# Fitting a helical minibinder to a PadR-family protein

A tyrosine on one of the target's helices sits amid the binding site, with a histidine to one side and, to the other, a pair of strands joined by a loop bearing lysine and arginine. The target is the transcription regulator PadR N-terminal domain-containing protein from Halorientalis, and its partner is an 80-residue minibinder. All structures and outcomes here are computed, and none has been checked by experiment.

Target sequence: MTEGESSTTTDVTYPDLSAFQRDVLIILRRLESSDEDSYGLAIKRHLEDRYDDDVNHGRLYPNLDELVELGLVERGEIDKRTNRYTLTADGLALLQSHADSLDELLD

Starting binder: SEEEISDLIMDKLYAIYYNVYQVEDPKEKLEKVEIFFKIYNAARKYILENEKEDLEELYKKMIKLREEVLKEVEEQEKQQ

The two are predicted to dock like this:
Amino acid sequence: MTEGESSTTTDVTYPDLSAFQRDVLIILRRLESSDEDSYGLAIKRHLEDRYDDDVNHGRLYPNLDELVELGLVERGEIDKRTNRYTLTADGLALLQSHADSLDELLD
Amino acid sequence: SEEEISDLIMDKLYAIYYNVYQVEDPKEKLEKVEIFFKIYNAARKYILENEKEDLEELYKKMIKLREEVLKEVEEQEKQQ
């Protein structure tokens, strides 16, 4: 436990994430833990619930695409017109590392 | 509701747009591009005002993507 250097687990990918992108990762983990389908509209509605405000598709989808390009989110297809977005192992690890660093700080 | 219909249509249009990138065969890409425009033309009148700027931007992206896909189809046909 002496190597609790959280910065090494948040190196290249963490500084590139906006607050909105971090919230998307949180919502994806929440949907996963509640066994809900993580399609775009579901993510949008959970974000709107979190912010108590509208979230436009034009804000959500480019950020989802960037998270896919960064390797933190995987895009799959539920059907011809519906995509599913899930955390990759890297995405989950990034969230876990961040949670660990916050726990360490607040202790 | 009108909001639910508009959201559903936008969600489907964005999904189709990004699905073009997930397909390798140029002719399959072109088929998805054509489906996008069929849905866009039939459904754009149901999109609420607060989504119209995003819809226009997505439309422009798909027009540009279509040109890229048409070039890929042309190149594929040269190799046959």

The binder's first helix runs past the target's His57 and Tyr61 toward the strands, while its second helix approaches the loop carrying Lys80 and Arg81. Each candidate is made from the template, meaning the best design so far, and its mutations are kept only if it outranks that template.

## The first helix across the site

N19H+E51Y is predicted to diminish binding. In the template, binder Asn19 hydrogen-bonds to the target's Glu77, Asn83 and Lys80 backbone, while binder Glu51 hydrogen-bonds to target His57. The candidate cannot be placed reliably, so its contacts are unknown. Either mutation, or both, could be responsible.

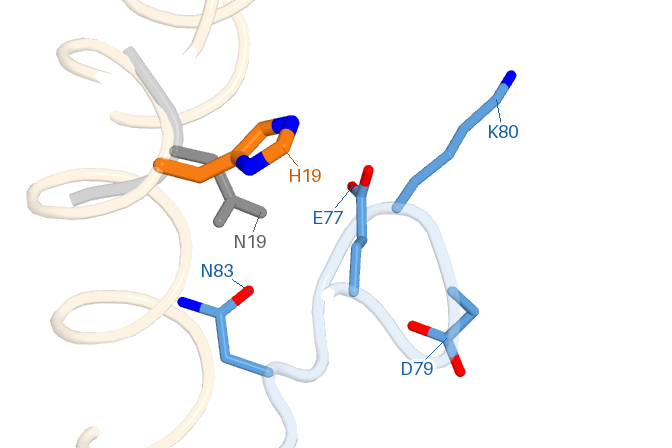
N19H laid onto the template's pose near target Glu77, Lys80 and Asn83, with the old side chain gray, the new one orange and target residues blue. Throughout, dashed lines are the polar contacts of just the one model drawn; some don't hold up in repeat predictions, and the text doesn't count them.

Y14L comes out far behind in the prediction. Binder Tyr14 rests against the target's His57 and Tyr61, whereas the leucine variant finds no dependable position on the target. Leucine is hydrophobic too, but its short, branched shape probably cannot replace a flat ring against these aromatic neighbors.

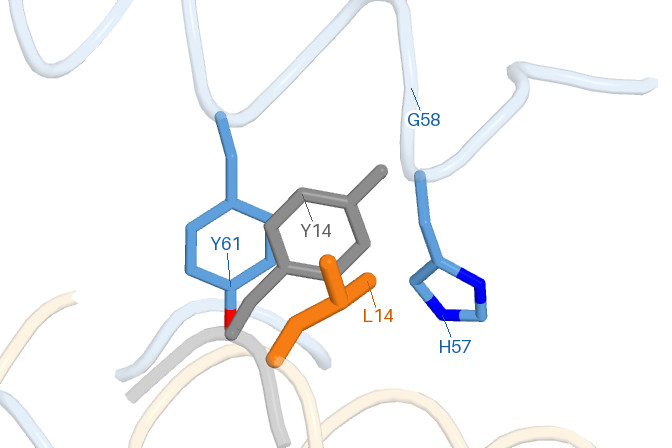
Y14L beside target His57, Gly58 and Tyr61.

Y14Q is strongly disfavored by the calculation. The ring that met target His57 and Tyr61 is again gone, and the complex is again uncertain. Glutamine offers hydrogen bonding where leucine offered a greasy surface. Since neither suffices, the aromatic ring itself seems to matter.

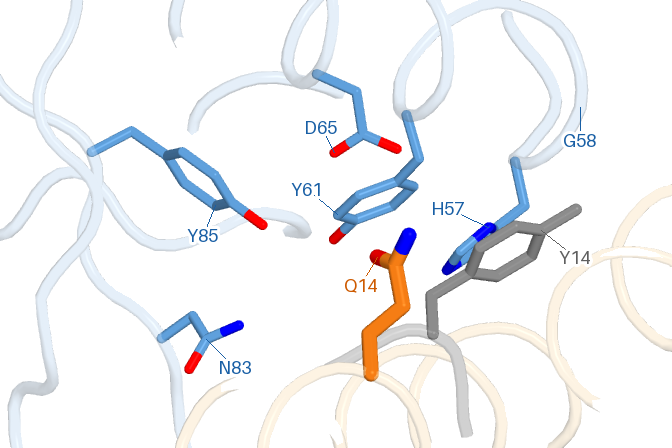
Y14Q with target His57, Tyr61, Asp65 and their neighbors.

Y18Q is expected to hurt badly. Binder Tyr18 lies against the target's Tyr61, Asp65 and Arg75, spanning a helix and a strand. No trustworthy arrangement emerges with glutamine, which plausibly has too little surface to cover that patch. The starting design remains the template.

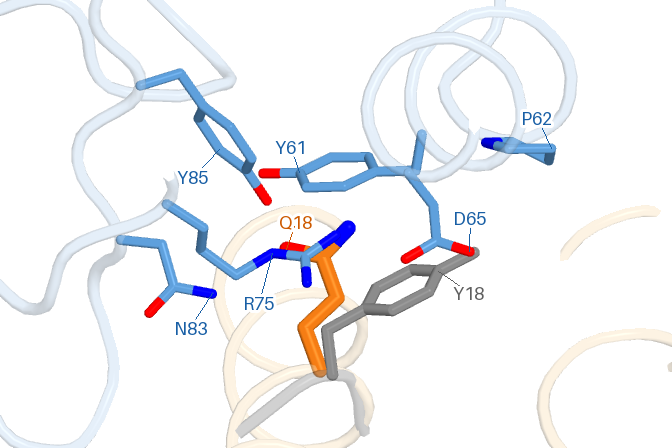
Y18Q laid onto the template's pose near target Tyr61, Asp65 and Arg75.

## Around the target's strands and their loop

K32Y is predicted to boost binding greatly, and this candidate becomes the template. On the binder's second helix, Lys32 only grazes target Glu77. Tyrosine hydrogen-bonds to that glutamate and lies against both it and target Lys80, suggesting a good use for a rigid ring with a polar tip. Nearby, binder Ile35 gains contact with Lys80, and binder Asn19 trades its hydrogen bond to Glu77 for one to the target's Asp79 backbone.

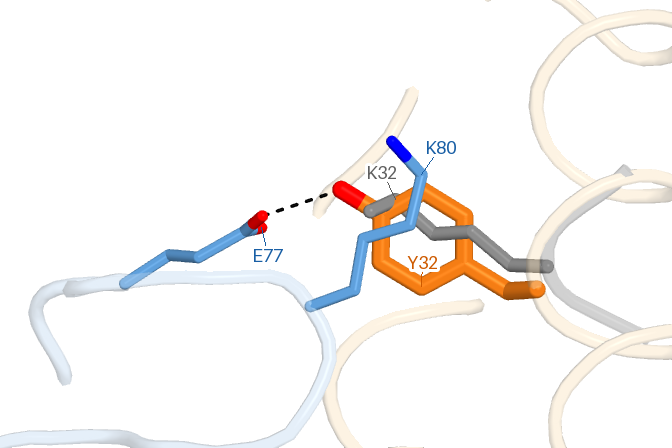
K32Y beside target Glu77 and Lys80.

Q22L comes out ahead in the prediction and is carried forward. Binder Gln22, on the first helix, leans on target Arg75, while leucine extends along Arg75, Gly76 and Glu77. Even charged residues have nonpolar stretches of side chain, and covering more of this strand probably explains the gain, although hydrogen bonds also shift elsewhere.

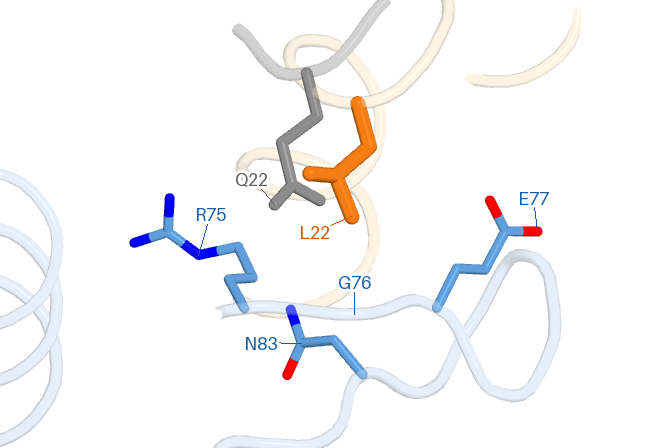
Q22L with target Arg75, Gly76, Glu77 and Asn83.

Y18E is predicted to be strongly deleterious. Glutamate keeps the tyrosine's contacts with target Tyr61 and Arg75 and forms a salt bridge to the arginine, but it also brings a negative charge close to target Asp65. The bridge apparently cannot repay that repulsion and the loss of the ring.

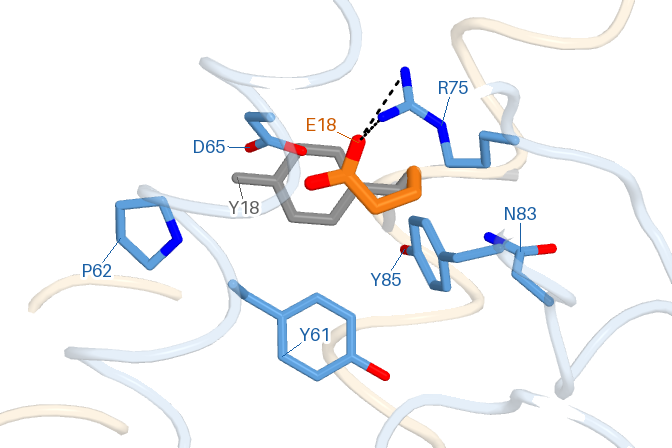
Y18E among target Tyr61, Asp65 and Arg75.

I35Q is disfavored by the calculation. Binder Ile35 nestles against the target's Lys80 and Arg81, whereas glutamine makes only glancing contact with Arg81. Binder Ala15 and Asn19 also lose hydrogen bonds to the target. The mutation seems to surrender packing without supplying anything in exchange.

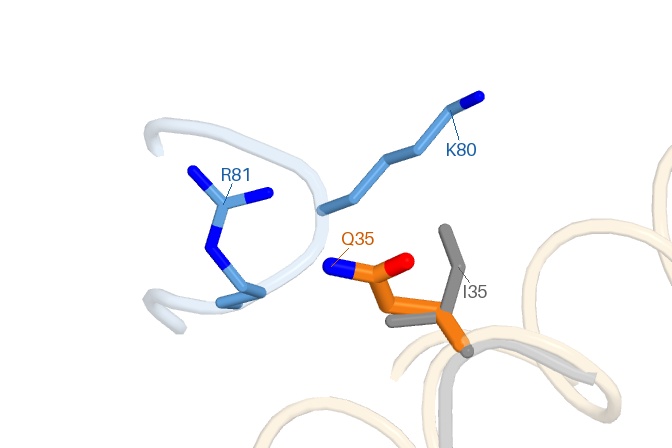
I35Q next to target Lys80 and Arg81.

With Y18K, the candidate falls far behind the template in the prediction. Lysine forms a salt bridge with target Asp65, but sits near the like charge of Arg75 and loses the tyrosine's contact with Tyr61. This mirrors the glutamate variant: between an acid and a base, either charge meets an unwelcome neighbor. Neutral glutamine also fared poorly, so the missing ring is the likeliest common cause.

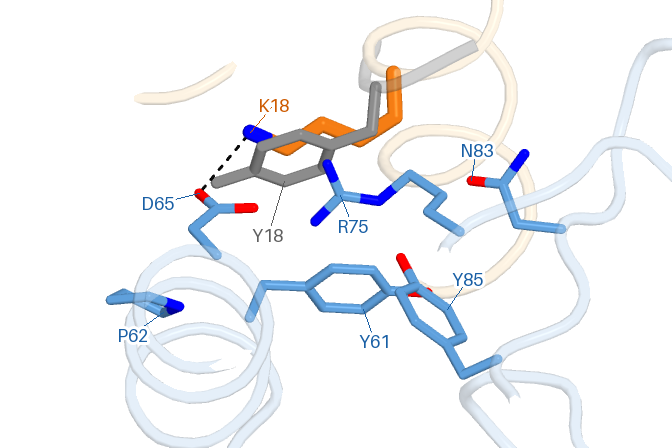
Y18K among target Tyr61, Asp65 and Arg75.

## Polar contacts along the binder's helices

D11E is expected to hurt. Binder Asp11 fits against the target's Gly40, Leu41 and His57, hydrogen-bonding to the Leu41 backbone and to Tyr61. Glutamate reaches the backbones of Gly40 and Leu41 but lets go of His57 and Tyr61. With the charge unchanged, the extra methylene group is the probable culprit.

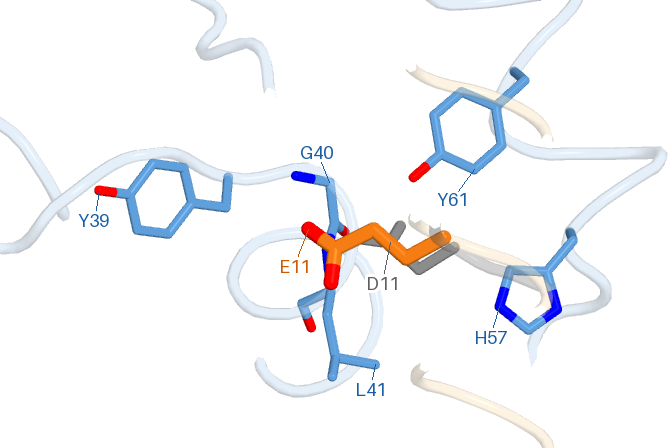
D11E with target Gly40, Leu41, His57 and Tyr61.

Y21K+I35D is favored by the calculation, and both mutations enter the template. Binder Tyr21 has no lasting contact with the target, while lysine forms a salt bridge to its Asp65. At binder position 35, aspartate exchanges isoleucine's packing for a salt bridge to target Arg81, a compensation that glutamine lacked. Both new charges complement their surroundings, but neither is tested alone, so the credit belongs to the pair.

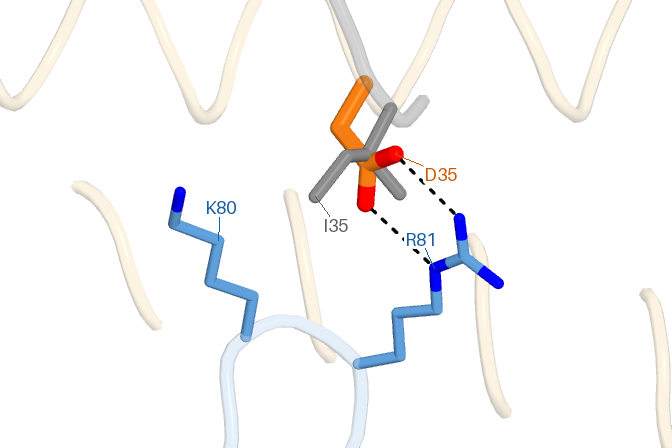
I35D next to target Lys80 and Arg81.

## Contacts at the target's Gly58 and Thr82

D54F is predicted to diminish binding. Asp54 on the binder's third helix touches target Gly58 and hydrogen-bonds to its backbone. Phenylalanine touches both Gly58 and target Asn56, but its side chain cannot make that bond, and the added surface appears to be an inadequate substitute.

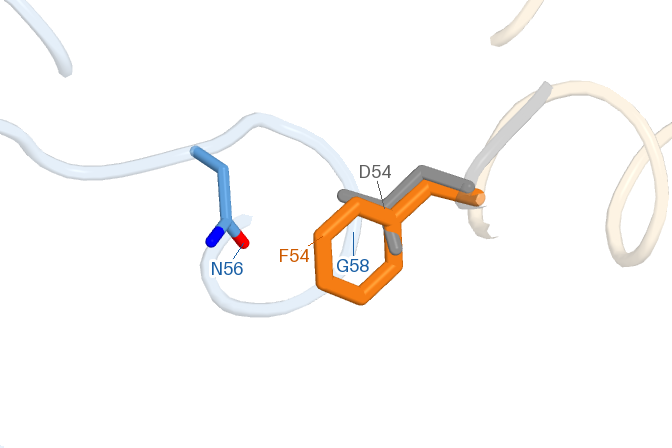
D54F near target Asn56 and Gly58.

D54N comes out far behind in the prediction. Asparagine stays against target Gly58 without the backbone hydrogen bond. Binder Asp11 and Tyr14 also lose some packing, although binder Glu51 gains contacts with target His57. The lost bond may contribute, but the contacts do not explain why so modest a change costs so much.

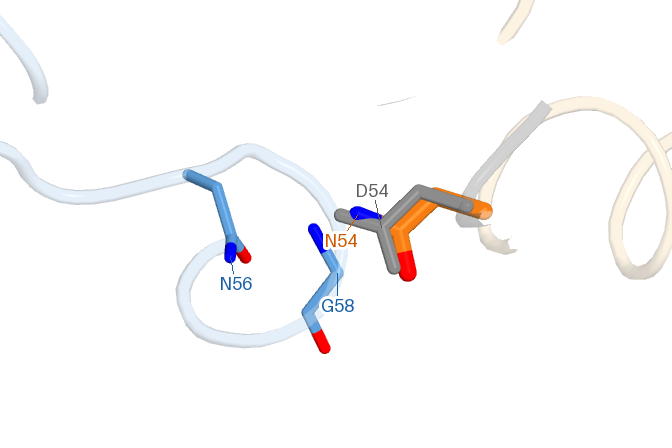
D54N near target Asn56 and Gly58.

A15L is expected to hurt severely. Binder Ala15 sits against target Thr82, and its backbone hydrogen-bonds to target Asn83. With leucine, the prediction settles on no reliable complex. Where the helix approaches the target this closely, there is probably no room for a larger side chain.

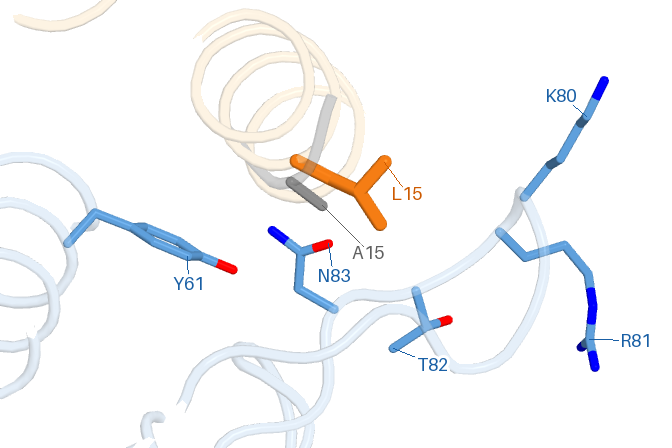
A15L with target Tyr61, Arg81, Thr82 and Asn83.

D54P is predicted to be deleterious. Proline preserves the contact with target Gly58 but loses aspartate's hydrogen bond, and new contacts from binder Asn50 and Glu51 to target Asn56 do not appear to compensate. Aromatic, amide and cyclic replacements all lack the same bond, which points to a role for the carboxylate.

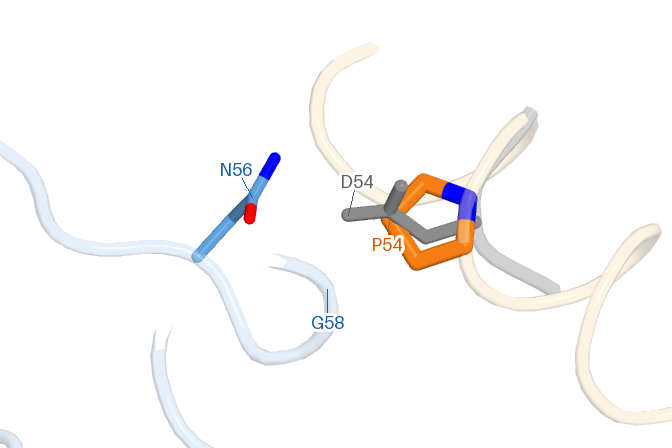
D54P near target Asn56 and Gly58.

L30Y+D54N is heavily disfavored by the calculation. Binder position 30 makes no persistent target contact as either leucine or tyrosine, while Asn54 again lacks the hydrogen bond to target Gly58. D54N alone carries a large predicted penalty, so it could account for this result, and L30Y offers no evident rescue.

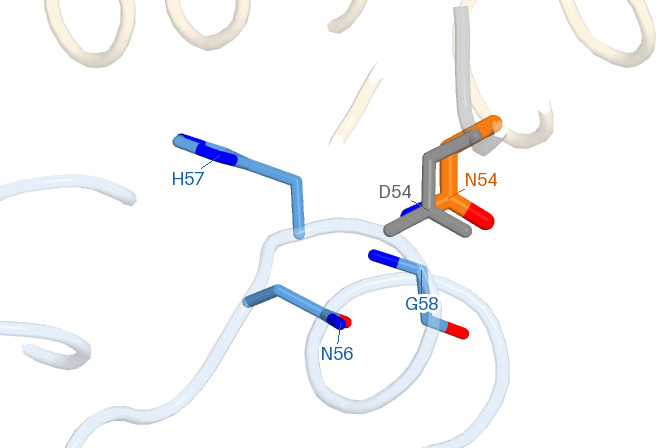
D54N with target Asn56, His57 and Gly58.

A15I is predicted to diminish binding sharply. Alanine's snug position beside target Thr82 and Asn83 gives way to an arrangement too uncertain to interpret. Isoleucine and leucine branch differently yet fare alike, supporting the inference that bulk is the problem.

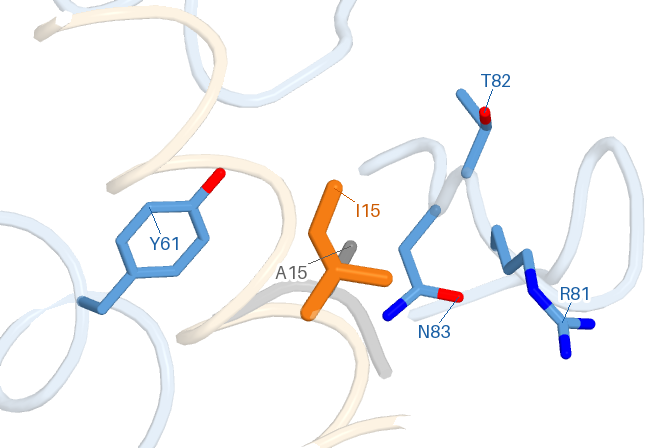
A15I with target Tyr61, Arg81, Thr82 and Asn83.

## The interface as a whole

The best design of the series carries Y21K+Q22L+K32Y+I35D. It comes out far ahead of the starting binder in the prediction, and its interface is modelled with confidence.

Final binder: SEEEISDLIMDKLYAIYYNVKLVEDPKEKLEYVEDFFKIYNAARKYILENEKEDLEELYKKMIKLREEVLKEVEEQEKQQ

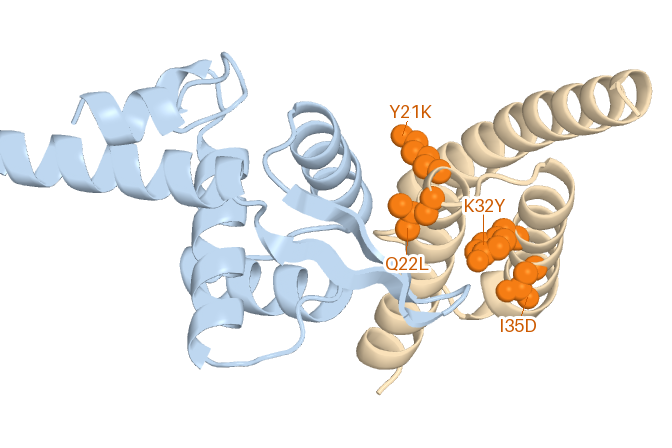
The final complex, with the target pale blue, the binder pale orange and the side chains that differ from the start as orange spheres.

The predictions favor a binder whose first helix presents aromatic rings at positions 14 and 18 around target Tyr61, a short acid at 11, and a side chain as small as alanine at 15. They also favor aspartate at binder position 54, hydrogen-bonded to the target's Gly58 backbone. Binder Asn19 makes a network of modelled hydrogen bonds around the target's loop, though its contribution is never isolated.

Along the target's strand and loop, the calculation prefers leucine at binder position 22 and tyrosine at 32, which together cover Arg75 through Glu77 and reach Lys80. Lysine at 21 and aspartate at 35 are favored as a pair, opposite target Asp65 and Arg81.

The changes to avoid, according to these predictions, are removing the ring at binder position 14 or 18, placing either charge between target Asp65 and Arg75, enlarging position 15, lengthening the acid at 11, dropping the carboxylate at 54, and giving up packing at 35 with no interaction to replace it.